The target is a BIG2 domain-containing protein from Vibrio mediterranei.

Target sequence: MTHAVLTTIQMTPALGSVAQNQAEALTAIATYSDTSSSNVTHSVAWISRDNNIVTVTSEGVLTAVREGTTAITAIKDGIISNEADVHVC

Starting nanobody, numbered sequentially along its chain: QVQLQESGGGLVQAGGSLRLSCAASGSSISNDFVGWYRQAPGKQREFVAISDRVNKVYAGSVKGRFTISRDNAKNTVYLQMNSLEPEDTAVYYCNVYRDYTYYWGQGTQVTVSA

The predicted pose of the binder on its target:
């Protein structure tokens, strides 16, 4: 029996422009070496590349704070998800 | 491209400390994810720590004992390892993640004796 190993994380939705003070819920889906998948939204580390522009909670809830552009990503077991580029307007 | 060179490994007694360094050359790493992974003999490579400019994420087994840091002026990444245990014995690899590509150093051996 082969242990499944985390191979990718896909974060959704893809974000674009978000109005200041709006909140968005993000979802992280892990894919494993045996091709299975699971929702890992509550077990990833959520990363904002600039917390002055966008914050994100441990539950994956993004808040647009200040006009600017940054990115959100998720990390679990050393695997880095796609980046969602966010423009706050 | 970026080239990575680790240093600072060695033999240390349990409870001791070591600081690993990873000098990057070829390009600036200031906007990259940088990290440390380790591999013990006969085991898969294991995540230790990842950082970007403001965020740090650690494996549960090292949280509270290891600290990743960087000096962007020196283009260098560090791993401060405290309260070392024999289970921390491994080859430690520095890593840069950029544009969906991992760049790896050659590794440095850390051996923790009881």
């Amino acid at each position: 029996m082969t242990h499944a190993v985390l191979t990718t994380i896909q974060m959704t939705p893809a974000l674009g422009s978000v109005a200041q003070n709006q909140a968005e819920a993000l979802t992280a889906i892990a894919t494993y070496s045996d091709t299975s998948s699971s929702n890992v939204t509550h077990s990833v580390a959520w990363i904002s590349r600039d917390n002055n522009i966008v914050t994100v909670t441990s539950e994956g809830v993004l808040t647009a704070v200040r006009e600017g552009t940054t990115a959100i990503t998720a990390i679990k077991d050393g695997i880095i998800s796609n980046e969602a580029d966010v423009h706050v307007c | 491209q970026v080239q990575l060179q680790e240093s600072g490994g060695g033999l240390v007694q349990a409870g001791g400390s070591l600081r690993l360094s990873c000098a990057a050359s070829g390009s600036s790493i200031s906007n990259d994810f940088v990290g440390w992974y380790r591999q013990a003999p006969g085991k898969q490579r294991e995540f230790v720590a990842i950082s970007d400019r403001v965020n740090k994420v650690y494996a549960g087994s090292v949280k509270g004992r290891f600290t990743i840091s960087r000096d962007n002026a020196k283009n260098t990444v560090y791993l401060q390892m405290n309260s070392l245990e024999p289970e921390d014995t491994a080859v430690y690899y520095c890593n840069v993640y950029r544009d969906y590509t991992y760049y790896w150093g050659q590794g440095t051996q850390v051996t923790v004796s009881a």

All structures and binding effects described here are inferred by computation, and none has been measured.

## Design 1: position 50

Predicted binding verdict for Ile50→Tyr in the binder: much worsened. Ile50, in CDR2, rests against the target's Ile75, Gly78 and Ile80, a nonpolar patch well suited to a branched hydrocarbon. With tyrosine there, the complex cannot be modelled reliably. The longer, rigid side chain may simply not fit. The starting nanobody remains the working design.

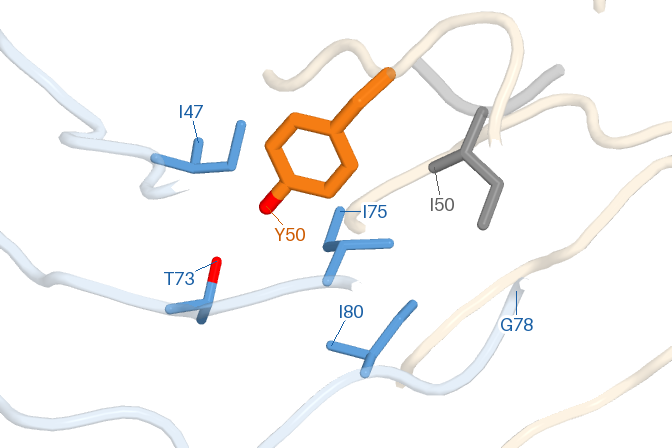
Ile50→Tyr near the target's Ile75, Gly78 and Ile80, with the old side chain in gray, the new one in orange and target residues in blue. Dashes in these pictures mark polar contacts in a single prediction; the description keeps to bonds found in a majority of the models.

## Design 2: positions 33, 56 and 100

Together, Phe33→Leu, Lys56→Ala and Tyr100→Asn in the binder are predicted to weaken binding. Phe33, in CDR1, lies against the target's Ile47, Arg49, Thr73, Ile75 and Ile80. Lys56, in CDR2, has no consistent partner, and Tyr100, in CDR3, only grazes the target's Asn82 and Glu83. The variant has no dependable placement. Loss of the Phe33 ring is a natural suspect, but this design cannot separate the substitutions, and none is kept.

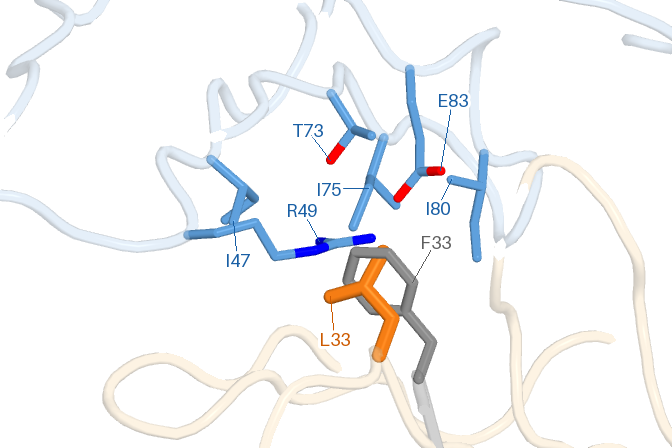
Phe33→Leu beside the target's Ile47, Arg49, Thr73, Ile75 and Ile80.

## Design 3: position 53

Computed for Arg53→Tyr: much weaker binding to the target. The binder's Arg53, in CDR2, at most brushes the target's Arg49, yet with tyrosine the way the proteins meet becomes uncertain. So faint a contact does not explain so large a loss. Arg53 stays.

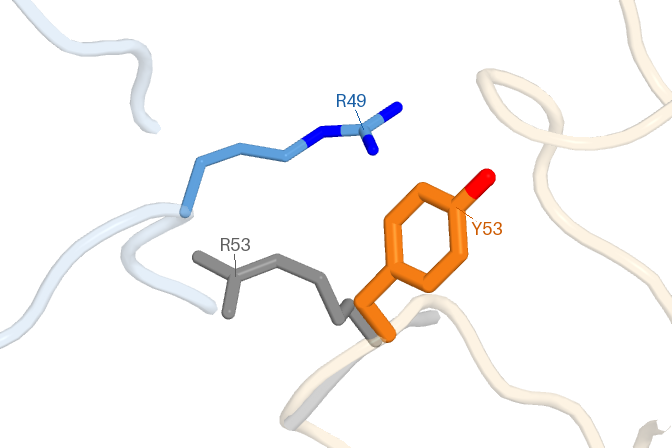
Arg53→Tyr with the target's Arg49.

## Design 4: position 50

For Ile50→Asn in the binder, the predicted verdict is far poorer binding. Asparagine is close to isoleucine in size, but it offers a polar amide to the target's Ile75, Gly78 and Ile80, and no trustworthy complex emerges. Burying an amide without hydrogen-bond partners is costly. Taken with the tyrosine result, this suggests that the site needs both a compact shape and a nonpolar surface. Ile50 is retained.

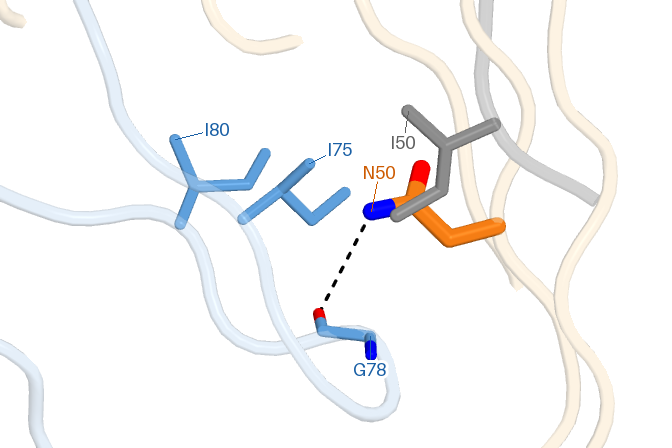
Ile50→Asn facing the target's Ile75, Gly78 and Ile80.

## Design 5: position 97

Tyr97→Trp in the binder is predicted to strengthen binding. Tyr97, in CDR3, leans on the target's Ile80. Tryptophan keeps that contact and also reaches the target's Glu83. Its broader ring system probably covers more of this loop, including the hydrocarbon part of the glutamate. Trp97 enters the working design.

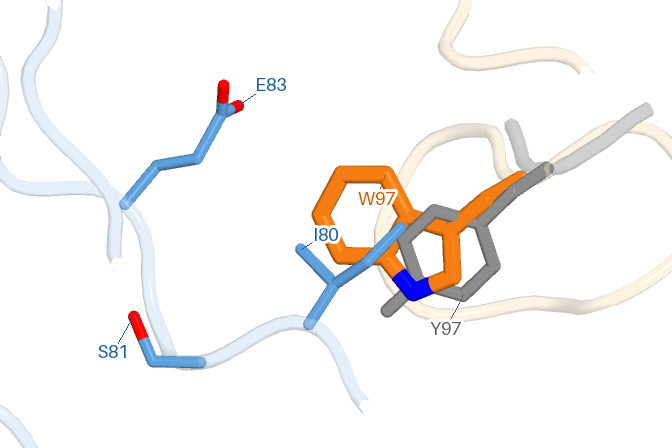
Tyr97→Trp alongside the target's Ile80, Ser81 and Glu83.

## Design 6: positions 52, 53 and 55

Computed for Asp52→Tyr, Arg53→Lys and Asn55→Gln together: tighter binding to the target. All three lie in the binder's CDR2. Asp52 touches the target's Arg49 and forms a salt bridge with it. Tyr52 gives up the charge pairing but still lies against Arg49, hydrogen-bonds to it, and adds contact with the target's Ile47. Lys53 just skims Arg49, where Arg53 has no lasting contact in the preceding design. Gln55 does what Asn55 does, touching Ile47 and hydrogen-bonding to the backbone of the target's Ser48.

The contacts change most at position 52, where a tyrosine can serve polar and nonpolar neighbours at once, but this design alone cannot assign the credit. All three substitutions are carried forward.

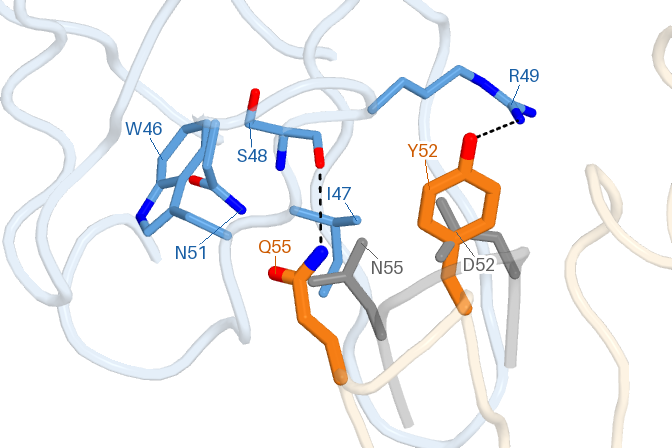
Asn55→Gln and Asp52→Tyr near the target's Ile47, Ser48 and Arg49.

## Design 7: position 52

The predicted verdict on Tyr52→Gln in the binder is worsened binding. Tyrosine's packing against the target's Ile47 and Arg49 and its hydrogen bond to Arg49 give way to glancing contact with Ile47, Ser48 and Arg49. Glutamine can form hydrogen bonds, but it lacks the broad, rigid face that seems to hold this position against the target. The working design keeps Tyr52.

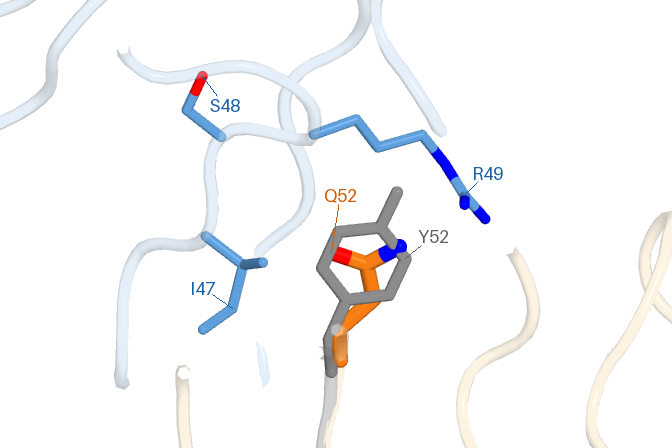
Tyr52→Gln beside the target's Ile47, Ser48 and Arg49.

## Design 8: position 33

On its own, Phe33→Leu in the binder is expected to weaken binding. Phenylalanine spans the target's Ile47, Arg49, Thr73, Ile75 and Ile80, whereas leucine holds on to Ile80 alone. Both side chains are nonpolar, so the difference probably lies in the reach and flatness of the ring. This substitution may well have contributed to the loss in design 2. Phe33 stays.

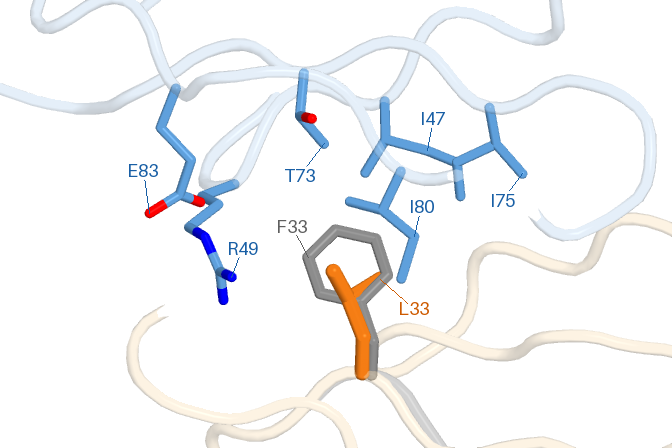
Phe33→Leu amid the target's Ile47, Arg49, Thr73, Ile75 and Ile80.

## Design 9: position 102

Computed for Tyr102→Arg: tighter binding to the target. The binder's Tyr102, in CDR3, makes only marginal contact with the target's Gly78 and Ile80. Arginine forms a hydrogen bond to the backbone of Gly78. A long, flexible side chain tipped with hydrogen-bond donors suits an exposed loop backbone, and the gain plausibly comes from replacing a loose contact with a specific one. Arg102 joins the working design.

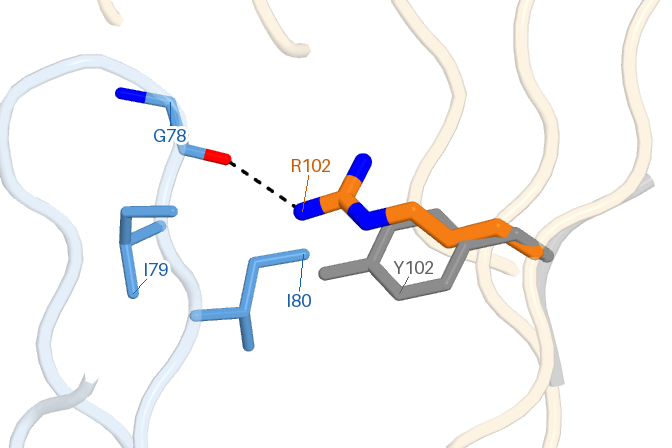
Tyr102→Arg next to the target's Gly78, Ile79 and Ile80.

## Design 10: position 33

Predicted verdict for Phe33→Val in the binder: binding is greatly worsened. The modelling no longer settles on a credible complex. Valine is shorter even than leucine and would presumably leave much of the target surface from Ile47 and Arg49 across to Ile80 uncovered. The working design is unchanged.

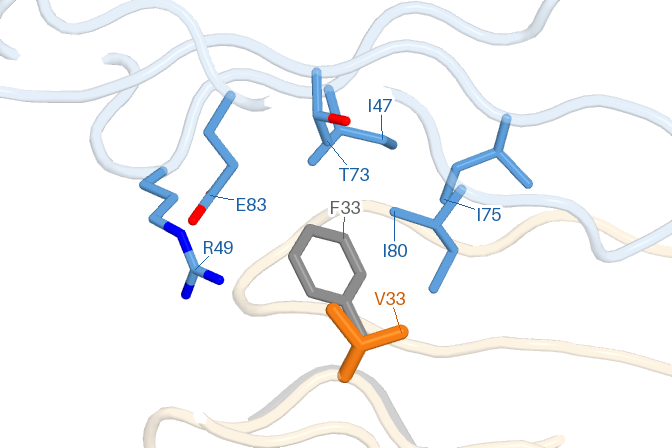
Phe33→Val, laid onto the earlier design's pose, with the target's Ile47, Arg49, Thr73, Ile75 and Ile80.

## Design 11: positions 31, 55 and 97

Asn31→Trp, Gln55→Leu and Trp97→Phe in the binder are together predicted to weaken binding sharply. In the working design, Asn31 of CDR1 makes a backbone hydrogen bond to the target's Arg49, Gln55 touches the target's Ile47 and bonds to its Ser48 backbone, and Trp97 covers its Ile80 and Glu83.

The variant cannot be positioned with any certainty. Leucine has no side-chain hydrogen-bonding group, phenylalanine offers less surface than tryptophan, and a bulky residue at 31 could disturb CDR1. Any of these might be responsible, and all are discarded.

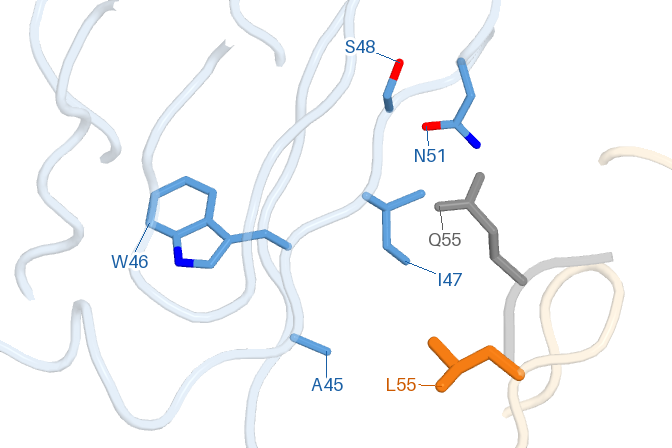
Gln55→Leu near the target's Trp46, Ile47 and Ser48.

## Design 12: positions 33, 55 and 97

Computed for Phe33→Leu, Gln55→Asn and Trp97→Tyr together: much weaker binding to the target. No reliable arrangement of the complex is found. Earlier designs show leucine at 33 losing most of the ring's contacts and tyrosine at 97 falling short of the target's Glu83. Since both binder positions bear on the target's Ile80, their losses may compound. Asn55 made the same contacts as glutamine earlier, and its share is unknown. None is adopted.

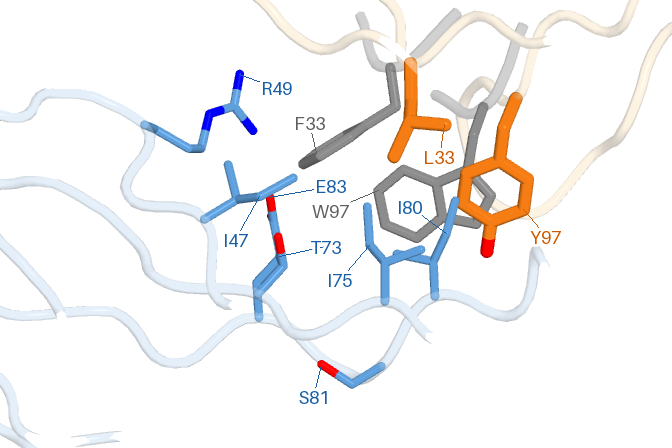
Phe33→Leu and Trp97→Tyr with the target's Ile47, Ile75, Ile80 and Glu83.

## Design 13: position 100

For Tyr100→Asn alone in the binder, the predicted verdict is poorer binding. Although peripheral in the starting nanobody, Tyr100 now rests on the target's Asn82 and hydrogen-bonds to the backbone of its Glu83. Asparagine keeps no stable contact, probably because it is too short to bridge the gap. Tyr100 is retained.

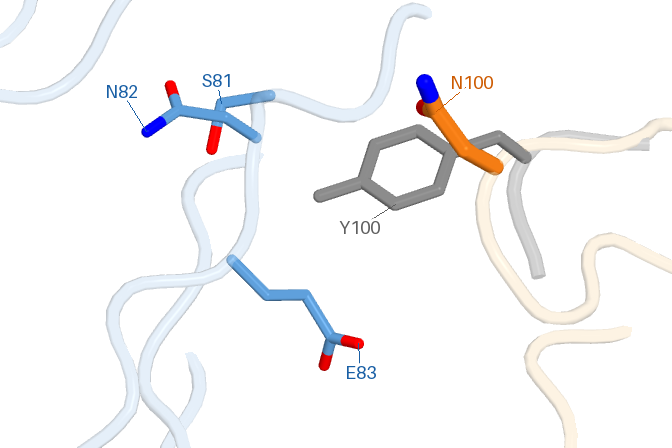
Tyr100→Asn beside the target's Ser81, Asn82 and Glu83.

## Design 14: position 53

Lys53→Tyr in the binder is predicted to weaken binding greatly. Lysine scarcely meets the target's Arg49, while tyrosine presses against it. Elsewhere, however, the binder's Asn31 loses its backbone hydrogen bond to Arg49, and Phe33 loses contact with both Arg49 and the target's Ile47. The new ring appears to engage the arginine at the expense of more valuable CDR1 interactions, which might also account for design 3. Lys53 stays.

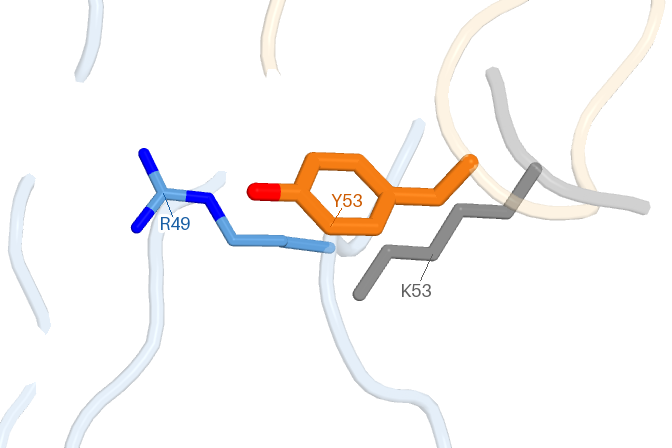
Lys53→Tyr with the target's Arg49.

## Design 15: position 33

Computed for Phe33→Lys: far weaker binding to the target. The binder's placement again becomes uncertain. Lysine has length but no flat face, and it would bring a positive charge among the target's Ile47, Ile75 and Ile80, close to the like-charged Arg49. With leucine and valine also faring worse, the site appears to want a broad, nonpolar ring. Phe33 is kept.

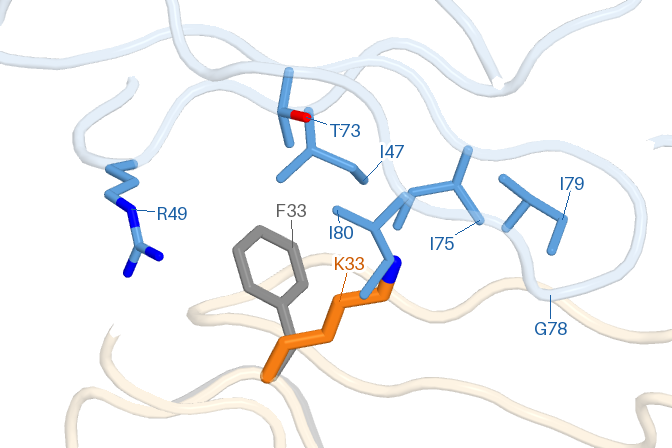
Phe33→Lys, laid onto the earlier design's pose, among the target's Ile47, Arg49, Ile75 and Ile80.

## Design 16: position 52

The predicted verdict on Tyr52→Asp in the binder is much worsened binding. The reversion removes the ring that lies against the target's Ile47 and Arg49, and no convincing complex results, even though aspartate pairs with Arg49 in the starting nanobody. The contacts do not reveal why it is so poorly tolerated now. The result does show that Tyr52 matters in the present setting, and it remains in place.

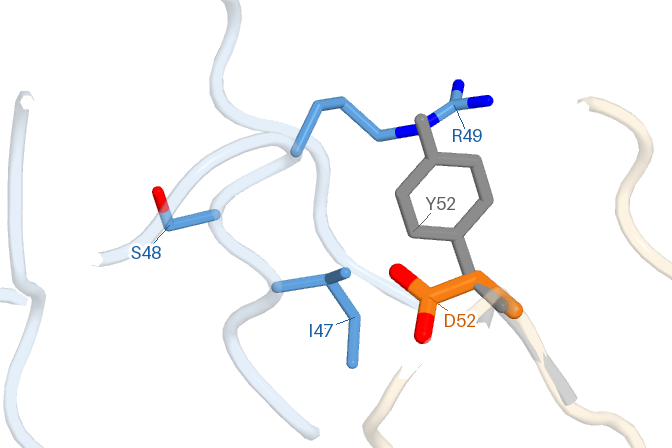
Tyr52→Asp near the target's Ile47, Ser48 and Arg49.

## The resulting design

The best design overall is design 9, which carries Asp52→Tyr, Arg53→Lys, Asn55→Gln, Tyr97→Trp and Tyr102→Arg. It is predicted to bind far better than the starting nanobody, and its interface is modelled with confidence.

Final sequence: QVQLQESGGGLVQAGGSLRLSCAASGSSISNDFVGWYRQAPGKQREFVAISYKVQKVYAGSVKGRFTISRDNAKNTVYLQMNSLEPEDTAVYYCNVWRDYTRYWGQGTQVTVSA

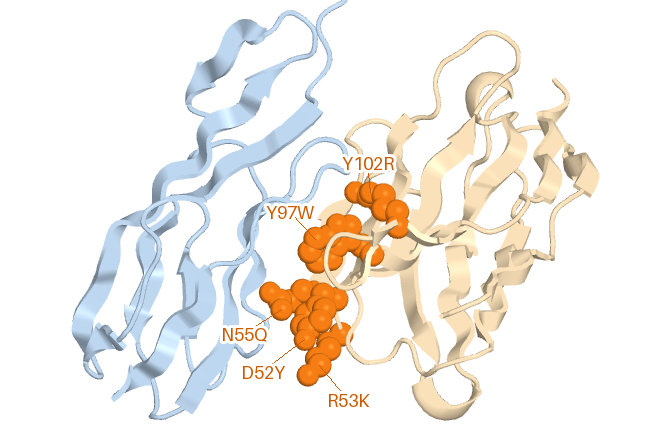
The whole final complex, with the target in pale blue, the binder in pale orange and the side chains that differ from the start as orange spheres.

## What this target wants

The predictions favor close nonpolar coverage of the target's Ile47, Ile75 and Ile80. In the binder, this calls for a phenylalanine ring at 33, a compact isoleucine at 50 and a broad tryptophan at 97. Around that core, they favor side chains long enough to make hydrogen bonds: Tyr52 to the target's Arg49, Tyr100 to its Glu83 backbone and Arg102 to its Gly78 backbone. Both tyrosines also supply packing.

The binder's Asn31 bonds through its backbone to the target's Arg49, and an amide at 55 bonds to the target's Ser48 backbone, though neither position is tested alone. The binder's unvaried Val57 touches the target's Ala45, while its framework residues Tyr37 and Phe47 meet the target's loop at Asp77 and Gly78.

The predictions argue against smaller or charged residues at binder position 33, bulky or polar ones at 50, and giving up the ring at 52 or 100. They also disfavor tyrosine at 53, where a new contact with the target's Arg49 comes with the loss of established ones.